# Tuning an antibody Fv against a Paenibacillus endonuclease

The surface covered by this antibody Fv was a patchwork of loops, strands and helices, with charged side chains scattered among hydrophobic ones. It belongs to a group I intron-associated PD-(D/E)XK endonuclease from Paenibacillus.

Target sequence: MIKRYTHQAAEPIVSALLLEQGFVVARASSLESGYHLTANKNNVNARLLIKHLQFDECYKNSLLPYQVYKIKAFPNGKHDSITLQHVDFIIGYNLLDNSFACVPVDVYHNQGIACFHSKEGLRHEYFNSWDELHTFTSSDILPIVK

Starting Fv: VH: EVQLVESGGGLVQPGGSLRLSCAASEFTSRSRYMSWVRQAPGKGLEWVSVIHSRGKTYYADSVKGRFTISRDNSKNTLYLQMNSLRAEDTGVYYCARFPTAPNQYWGQGTLVTVSS VL: DIQMTQSPSSLSASVGDRVTITCQASQDIYIYLNWYQQKPGKAPKLLIFDAKSLQTGVPSRFSASGSGTDFTFTISSLQPEDIATYYCHQDVSKKQTFGQGTRLEIK

Predicted starting complex, target first:
């Protein structure tokens, strides 16, 4: 219940952001497709799974110079490689602070969790940036997705 | 999966230059960060440089201004241009794909010796 | 820059012993700490990523834990093939760093 509410509320927001970025956006007809949206630009169609971008509770009140966020790929924490084969990107959206992460699916491995930093580090590149989606081409398709 | 093979190492005098190459069997835009790591004889691993698939570069302070990392995604090749070489630059140079552990790959290394 | 300090720098142990290596970061790196094994003349091999996750194909006798600044790597029952130098490594920043290494030998 709560997980469907989270992605449902974020979906129209993400759609609007992607339209602003110049993508043609379409909604998947059902959850059996394995994704929520597609974003199309220059005849390249990316399949997007919308997830909650969570604050990391271990670092919520930390004195770190940056906020740590995380995305769980699945509600129960289980890794499901079959489900990720239908997705090109996972979009994490935080409804509390309107931050997002646009994450290539190949970032998710054995744990089904990816973590992001608000300011710096190797994991900052996906935070509040559509760059990975703008550079996505048909040659970027991973074997586990297609 | 991905195989990385370094080349271009050798013996060079202090102040000289070398260009290292790292050929990959597959080198997609999803190889977001490619790195050089070196190891002096009998010493530990030292990170040297990293380049993002879109061209942003970062360097260890010990090599900044002397080394230039670059990549050619169409040729699946990573480069390290090393100028103003010093004796302390001697070591085995590895290329690697670092940012996510499960798809991390290392080459076998190429030896650079800086000696008069 | 984030400095990584390993302890001990070298260690001798008998087959079957429990071996523990520690790594301390100079600042909070959350869980972004990896452990590598390097045998003489070979490239490093990833054993553990993100503080505690075993890489595919790594024996279950290897384990690790920690977050923040203090990290521990453990071999529960040392085997002869575990002779190597072990490194911790942070990849939270683009300026990555390794610990100085721990050389492990069999008595």
């Amino acid at each position: 219940m709560i997980k469907r509410y989270t992605h449902q509320a974020a979906e129209p927001i993400v759609s609007a952001l992607l339209l602003e970025q110049g993508f043609v956006v379409a909604r998947a007809s059902s959850l059996e497709s394995g994704y929520h949206l597609t974003a199309n630009k220059n005849n390249v169609n990316a399949r997007l799974l919308i997830k909650h971008l969570q604050f990391d509770e271990c670092y919520k009140n930390s004195l770190l110079p940056y906020q740590v966020y995380k995305i769980k790929a699945f509600p129960n924490g289980k890794h499901d490689s079959i489900t990720l084969q239908h997705v090109d990107f996972i979009i994490g959206y935080n409804l509390l602070d309107n931050s997002f992460a646009c994450v290539p699916v190949d970032v998710y491995h054995n744990q089904g969790i990816a973590c992001f930093h608000s300011k710096e580090g190797l994991r900052h590149e996906y935070f509040n940036s559509w760059d990975e989606l703008h550079t996505f081409t048909s040659s970027d398709i991973l074997p586990i997705v297609k | 999966e991905v195989q990385l093979v370094e080349s271009g190492g050798g013996l060079v005098q202090p102040g000289g230059s070398l260009r290292l190459s790292c050929a990959a069997s597959e080198f997609t835009s999803r190889s977001r960060y490619m790195s050089w790591v070196r190891q002096a004889p009998g010493k530990g691993l030292e990170w040297v440089s990293v380049i993002h698939s879109r061209g942003k570069t970062y360097y260890a302070d010990s090599v900044k201004g002397r080394f230039t990392i670059s990549r050619d995604n169409s040729k699946n090749t990573l480069y390290l241009q090393m100028n103003s070489l010093r004796a302390e630059d001697t070591g085995v140079y590895y290329c690697a794909r670092f940012p996510t552990a499960p798809n991390q790959y290392w080459g076998q290394g190429t030896l650079v010796t800086v000696s008069s | 820059d984030i400095q990584m300090t390993q302890s001990p720098s070298s260690l001798s142990a008998s087959v079957g012993d429990r071996v523990t290596i520690t790594c301390q970061a100079s600042q909070d790196i959350y869980i972004y700490l990896n452990w590598y094994q390097q045998k003489p003349g070979k490239a490093p091999k990833l054993l553990i990523f993100d503080a505690k996750s075993l890489q595919t194909g790594v024996p279950s006798r290897f384990s690790a834990s920690g977050s923040g600044t203090d990290f521990t790597f453990t071999i529960s029952s040392l085997q002869p093939e575990d002779i190597a130098t072990y490194y911790c490594h942070q990849d939270v920043s683009k300026k990555q760093t390794f610990g100085q290494g721990t050389r492990l030998e069999i008595k």

All structures here were computed, so read every effect on binding as a prediction rather than a measurement. Binder residues carry H: or L: for the heavy or light chain, and target residues have no prefix. Numbering is sequential along each chain and follows no antibody scheme. Each mutant was built on, and compared with, the parent sequence, meaning the best design up to that point.

## 1. H:R30Y + L:D28M

H:R30Y + L:D28M was predicted to diminish binding. In the parent, H:Arg30 of CDR-H1 lay against Asp106 and Leu142 and hydrogen-bonded to the Asp140 backbone. L:Asp28 of CDR-L1 hydrogen-bonded to Tyr59 and touched Leu64.

The mutant could not be placed reliably on the target, so its contacts were unknown. Losing a positive charge near acidic residues, or a polar partner for Tyr59, could each have mattered. The starting design remained the parent.

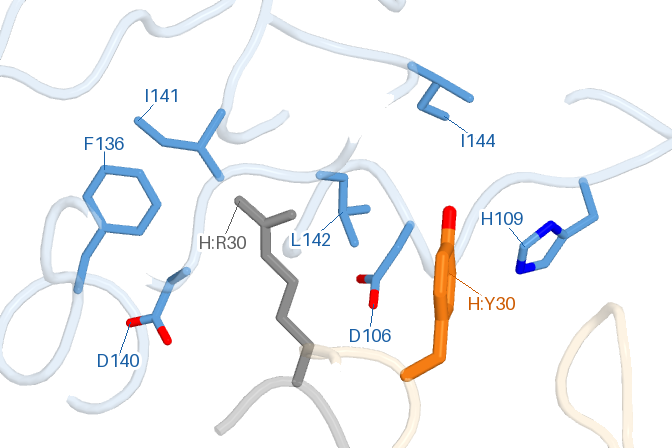
H:R30Y overlaid on the parent's pose near Asp106, Asp140 and Leu142, with the old side chain gray, the new one orange and target residues blue. In every panel, a dashed line is a polar contact in that particular model; the description keeps to bonds found in a majority of the models.

## 2. H:Q104D + L:Y32F

With H:Q104D + L:Y32F, computed binding went up sharply. L:Tyr32 in CDR-L1 had rested against Cys115, His117 and Arg123. Phenylalanine kept those neighbours and added Val68 and Phe116, suggesting that the ring settled better into this largely nonpolar patch without its hydroxyl. Nearby, L:Ile31 reached Val68, and L:Tyr30 traded its Asp56 hydrogen bond for contact with Gln67 and His117.

In CDR-H3, neither H:Gln104 nor H:Asp104 held a consistent target contact in this comparison. The contacts thus pointed toward the light chain, although a double mutant could not assign credit. Both mutations were carried forward.

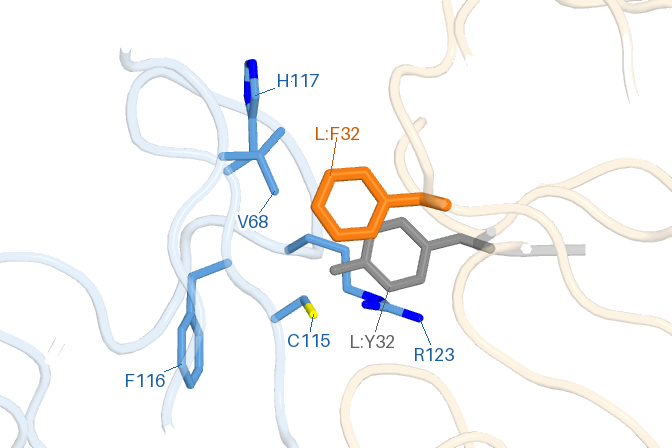
L:Y32F beside Val68, Cys115, Phe116, His117 and Arg123.

## 3. L:F32W + L:Q96F

The modelled interface deteriorated badly with L:F32W + L:Q96F. Tryptophan retained most of the partners of L:Phe32 but lost Val68. In CDR-L3, L:Gln96 had touched Leu122, whereas phenylalanine found no lasting partner. The hydrogen bond from H:His52 to Glu125 also disappeared. Extra bulk at either position may have spoiled the fit, and neither mutation was kept.

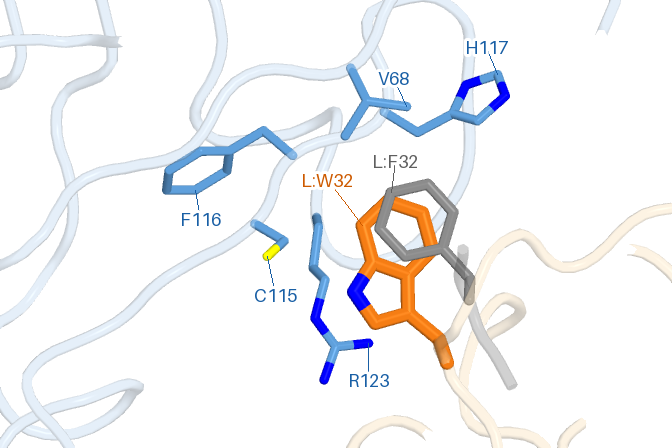
L:F32W with Val68, Cys115, Phe116, His117 and Arg123.

## 4. L:V92F

L:V92F was expected to enhance affinity. This CDR-L3 valine had engaged the target through a main-chain hydrogen bond with Leu122. Phenylalanine preserved that bond and extended onto His117 and Glu120, while the H:Thr100 backbone gained a hydrogen bond to Arg123. The ring probably covered surface that valine was too short to reach. This mutant became the parent sequence.

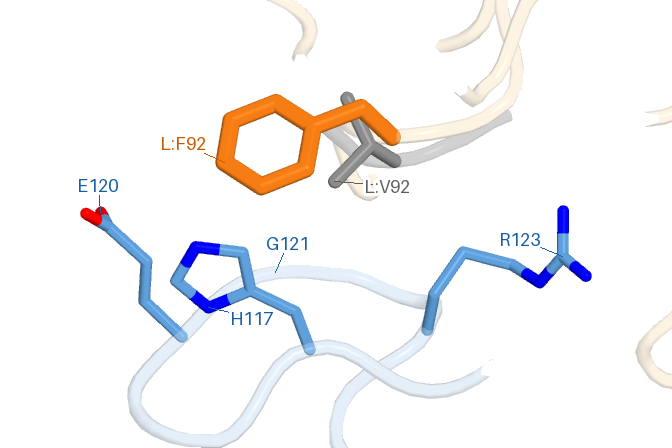
L:V92F near His117, Glu120, Gly121 and Arg123.

## 5. L:Y30F + L:K94Y

L:Y30F + L:K94Y was predicted to be tolerated, with no clear gain. L:Phe30 kept the tyrosine's contacts with Tyr59, Gln67, Val68 and His117, but could not hydrogen-bond to Gln67. In CDR-L3, L:Lys94 had only grazed Gly121 and Leu122; tyrosine lay against both and bonded to the Gly121 backbone.

Meanwhile, H:Asp104 and H:Tyr105 lost the contacts they made with Asn110 in this parent. Gains and losses may have cancelled, and the parent stayed.

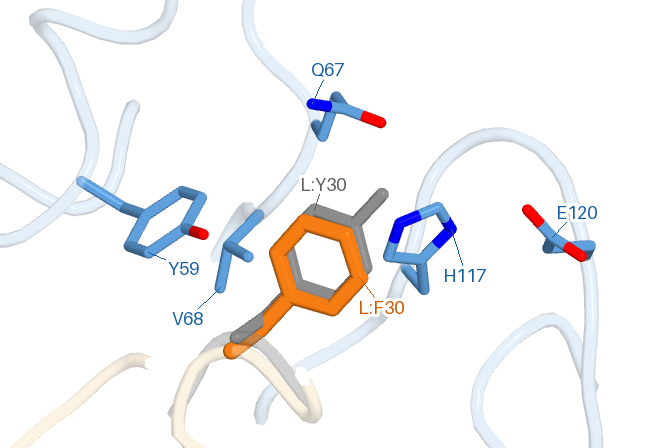
L:Y30F among Tyr59, Gln67, Val68 and His117.

## 6. L:Y30F

On its own, L:Y30F left computed binding essentially unchanged. Again the ring kept its neighbours while the Gln67 hydrogen bond disappeared, so the hydroxyl appeared dispensable. An exposed hydrogen bond often adds little, because water can satisfy the same groups when the proteins are apart. L:Tyr30 was retained.

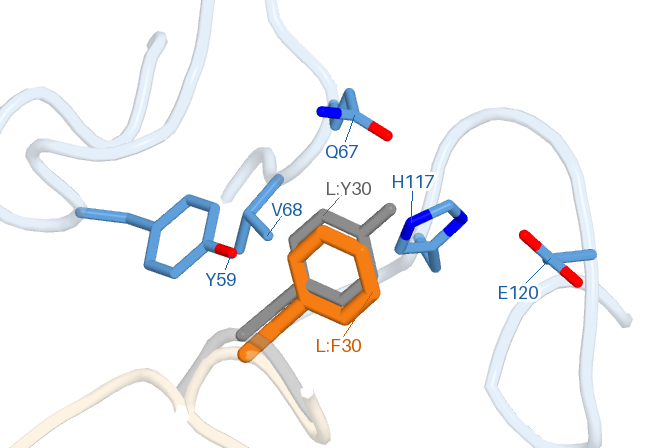
L:Y30F with Tyr59, Gln67, Val68, His117 and Glu120.

## 7. L:K52S

L:K52S was expected to have little effect on affinity. The CDR-L2 lysine had leaned on Cys58, and the shorter serine made no persistent contact. That interaction apparently contributed little, and the parent sequence was left as it was.

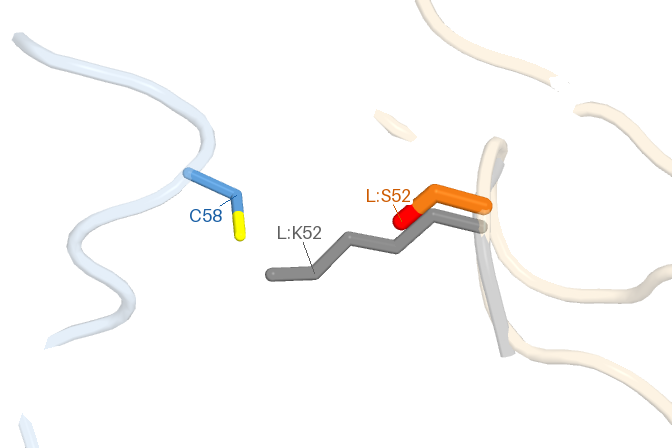
L:K52S next to Cys58.

## 8. H:R97Y + L:D50Q

H:R97Y + L:D50Q was predicted to be severely damaging. L:Asp50 in CDR-L2 had touched Cys115 and formed a salt bridge with Arg123. Neutral glutamine merely brushed these residues, along with Gln111 and Ala114. In CDR-H3, tyrosine lost the contact that H:Arg97 had made with His109.

The Fv also shifted on the target, giving up contacts with Asn110. The broken salt bridge was a plausible cause, but the heavy-chain change could have contributed. Both were discarded.

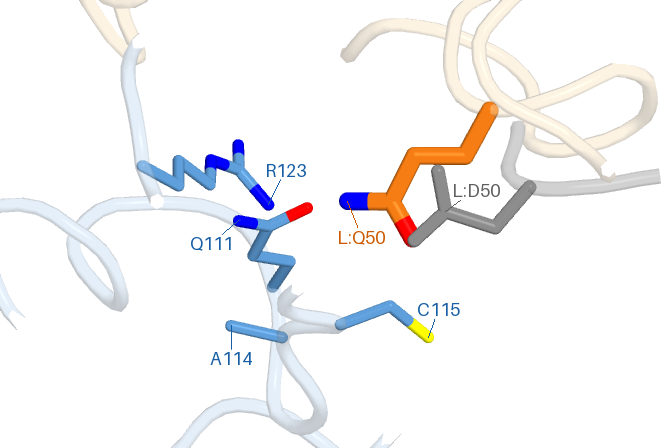
L:D50Q near Gln111, Ala114, Cys115 and Arg123.

## 9. L:Y30D

Computed binding went down steeply with L:Y30D. Aspartate still touched Tyr59 and Val68 but no longer reached Gln67 or His117. The binder moved, and L:Phe32 came away from Cys115 and Phe116.

Since phenylalanine had been tolerated here, the ring seemed to be the useful part, perhaps also bracing CDR-L1. Placing a carboxylate against nonpolar surface probably added a cost. The mutation was dropped.

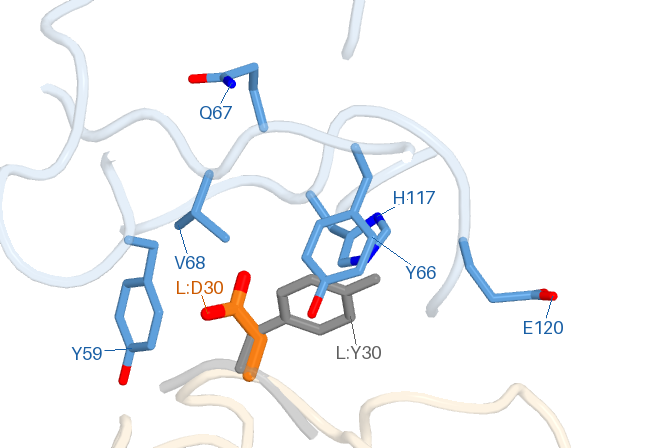
L:Y30D beside Tyr59, Gln67, Val68 and His117.

## 10. L:F92I

L:F92I was expected to reduce affinity. Isoleucine maintained the main-chain bond with Leu122 and the contact with His117, but touched Arg123 in place of Glu120. Both valine and isoleucine had now fared worse than phenylalanine, suggesting that a long, flat ring suited this surface better than a branched aliphatic group. L:Phe92 stayed.

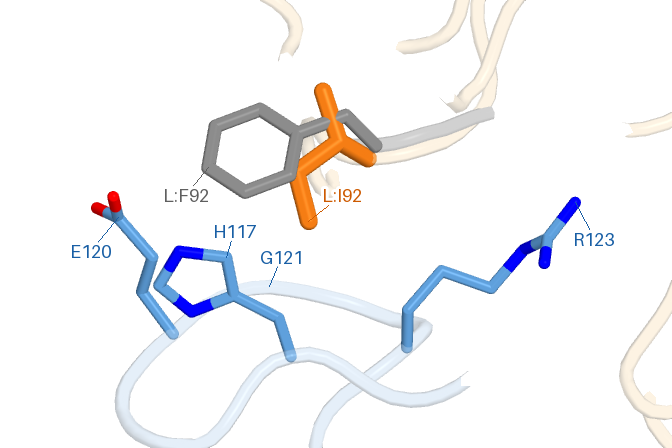
L:F92I with His117, Glu120, Gly121 and Arg123.

## 11. L:I31H + L:S93I

L:I31H + L:S93I was predicted to diminish binding greatly. L:Ile31 had sat against Val68 and Cys115. Histidine kept Cys115 but exchanged Val68 for a hydrogen bond to Asp56, and L:Asp50 lost its own contact with Cys115. In CDR-L3, L:Ser93 and its isoleucine replacement both only skimmed the target.

The new polar bond may have been a poor trade for hydrophobic contact, though an effect of L:Ile93 on its loop could not be excluded. Neither mutation was adopted.

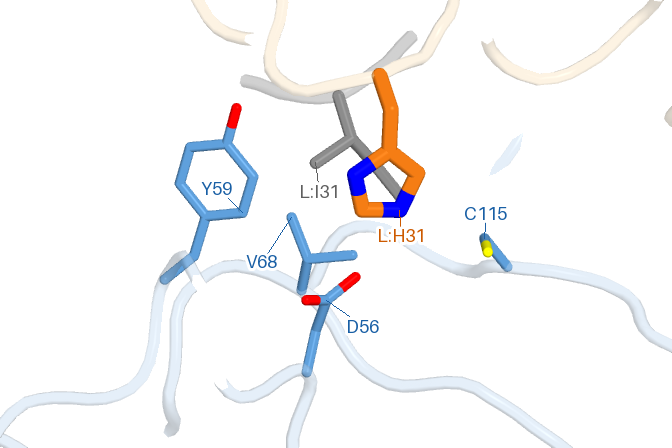
L:I31H near Asp56, Tyr59, Val68 and Cys115.

## 12. L:D91I

With L:D91I, the modelled interface deteriorated severely. This CDR-L3 aspartate had formed a salt bridge with Arg123, whereas isoleucine rested on Leu122. The H:Thr100 bond to Arg123 and the CDR-H3 contacts with Asn110 were lost too. As a single mutation, this gave good reason to infer that hydrophobic contact could not replace the charge pair. The parent kept its aspartate.

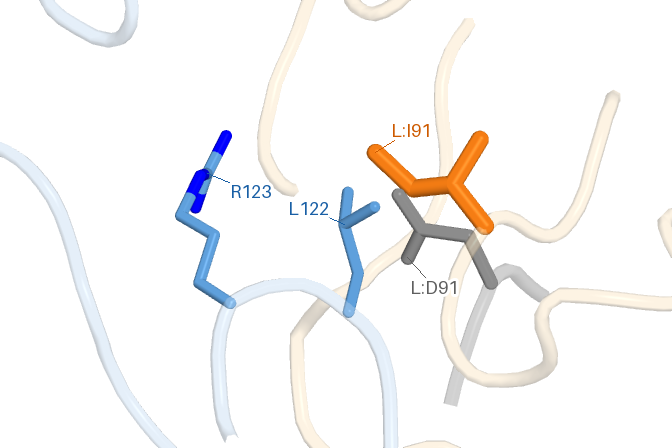
L:D91I beside Leu122 and Arg123.

## 13. H:R32A + H:T100R

Computed binding held roughly level with H:R32A + H:T100R. H:Arg32 in CDR-H1 had contacted Pro104 and Asp106 and paired with Glu132, while alanine offered only a backbone hydrogen bond to Asp106.

In CDR-H3, H:Thr100 had touched Phe116 and bonded to Arg123 through its backbone. Arginine instead lay along Val107, Arg123 and Tyr126 and bonded to the Leu122 backbone, but brought its positive charge close to that of Arg123. These effects may have offset one another, and the pair was not carried forward.

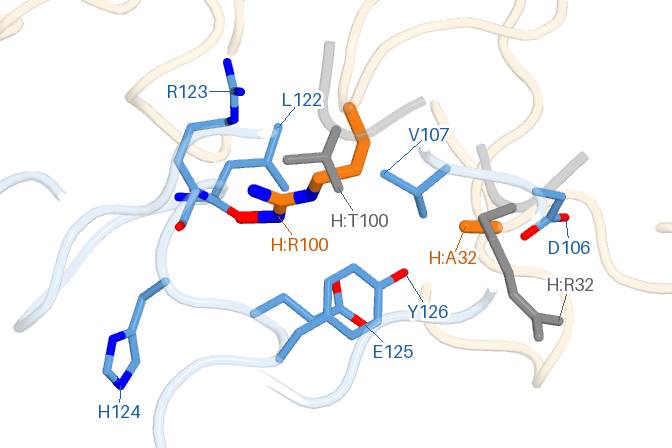
H:T100R and H:R32A with Asp106, Val107, Leu122, Arg123 and Tyr126.

## 14. H:Y33K + L:D91R

H:Y33K + L:D91R was expected to reduce affinity drastically. In the parent, H:Tyr33 of CDR-H1 covered Leu122 and hydrogen-bonded to Glu125, while L:Asp91 paired with Arg123.

Modelling gave no trustworthy arrangement for the mutant, leaving no new contacts to interpret. Repulsion between L:Arg91 and Arg123 would fit the L:D91I result, but removing the tyrosine could also have hurt. The parent was unchanged.

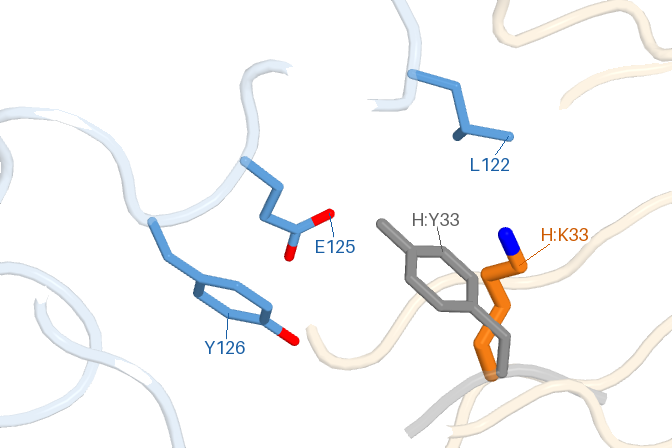
H:Y33K overlaid on the parent's pose near Leu122, Glu125 and Tyr126.

## 15. L:F32Y

The reversion L:F32Y was predicted to be highly damaging. Tyrosine held on to Arg123 but lost Val68, Cys115, Phe116 and His117. The Fv shifted, and L:Tyr30 switched its hydrogen bond from Gln67 back to Asp56.

Because H:Asp104 remained in place, this mutant isolated the effect of the hydroxyl, which probably lacked room or a polar partner in the patch. L:Phe32 was retained.

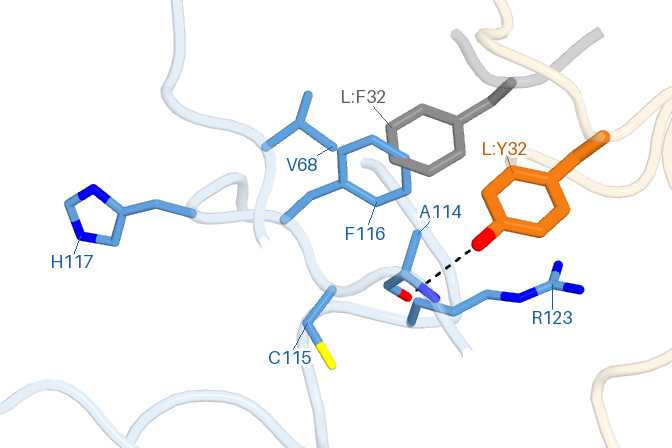
L:F32Y with Val68, Cys115, Phe116, His117 and Arg123.

## What this target wants from a binder

The best design was mutant 4, carrying H:Q104D + L:Y32F + L:V92F. Its interface was confidently modelled, and its predicted binding was far better than that of the starting Fv.

Final sequence: VH: EVQLVESGGGLVQPGGSLRLSCAASEFTSRSRYMSWVRQAPGKGLEWVSVIHSRGKTYYADSVKGRFTISRDNSKNTLYLQMNSLRAEDTGVYYCARFPTAPNDYWGQGTLVTVSS VL: DIQMTQSPSSLSASVGDRVTITCQASQDIYIFLNWYQQKPGKAPKLLIFDAKSLQTGVPSRFSASGSGTDFTFTISSLQPEDIATYYCHQDFSKKQTFGQGTRLEIK

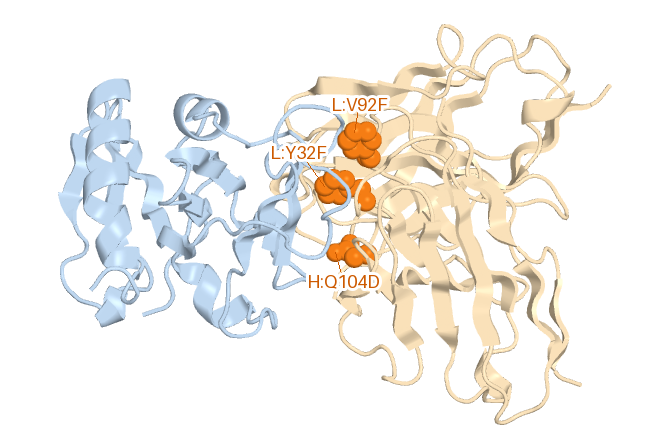
The whole final complex, with the target pale blue, the binder pale orange and side chains that differ from the start as orange spheres.

The predictions favored a light chain that laid hydrophobic side chains around Val68, Cys115 and His117. That meant L:Phe32, L:Phe92, either L:Tyr30 or L:Phe30, and probably L:Ile31. They also favored negative charge beside Arg123, supplied by L:Asp91 and, on less direct evidence, L:Asp50.

In the heavy chain, H:Arg30, H:Arg32 and H:Arg54 faced the acidic Asp106 and Glu132, H:Tyr33 and H:His52 bonded to Glu125, and H:Asp104 and H:Tyr105 met Asn110. None was tested alone, so their individual worth remained uncertain. L:Lys52 could be shortened to serine, and L:Lys94, H:Arg32 and H:Thr100 accepted changes within double mutants.

The models argued against adding a hydroxyl to L:Phe32, replacing L:Tyr30 with aspartate, swapping L:Phe92 for a branched aliphatic residue, or depriving Arg123 of its acidic partners.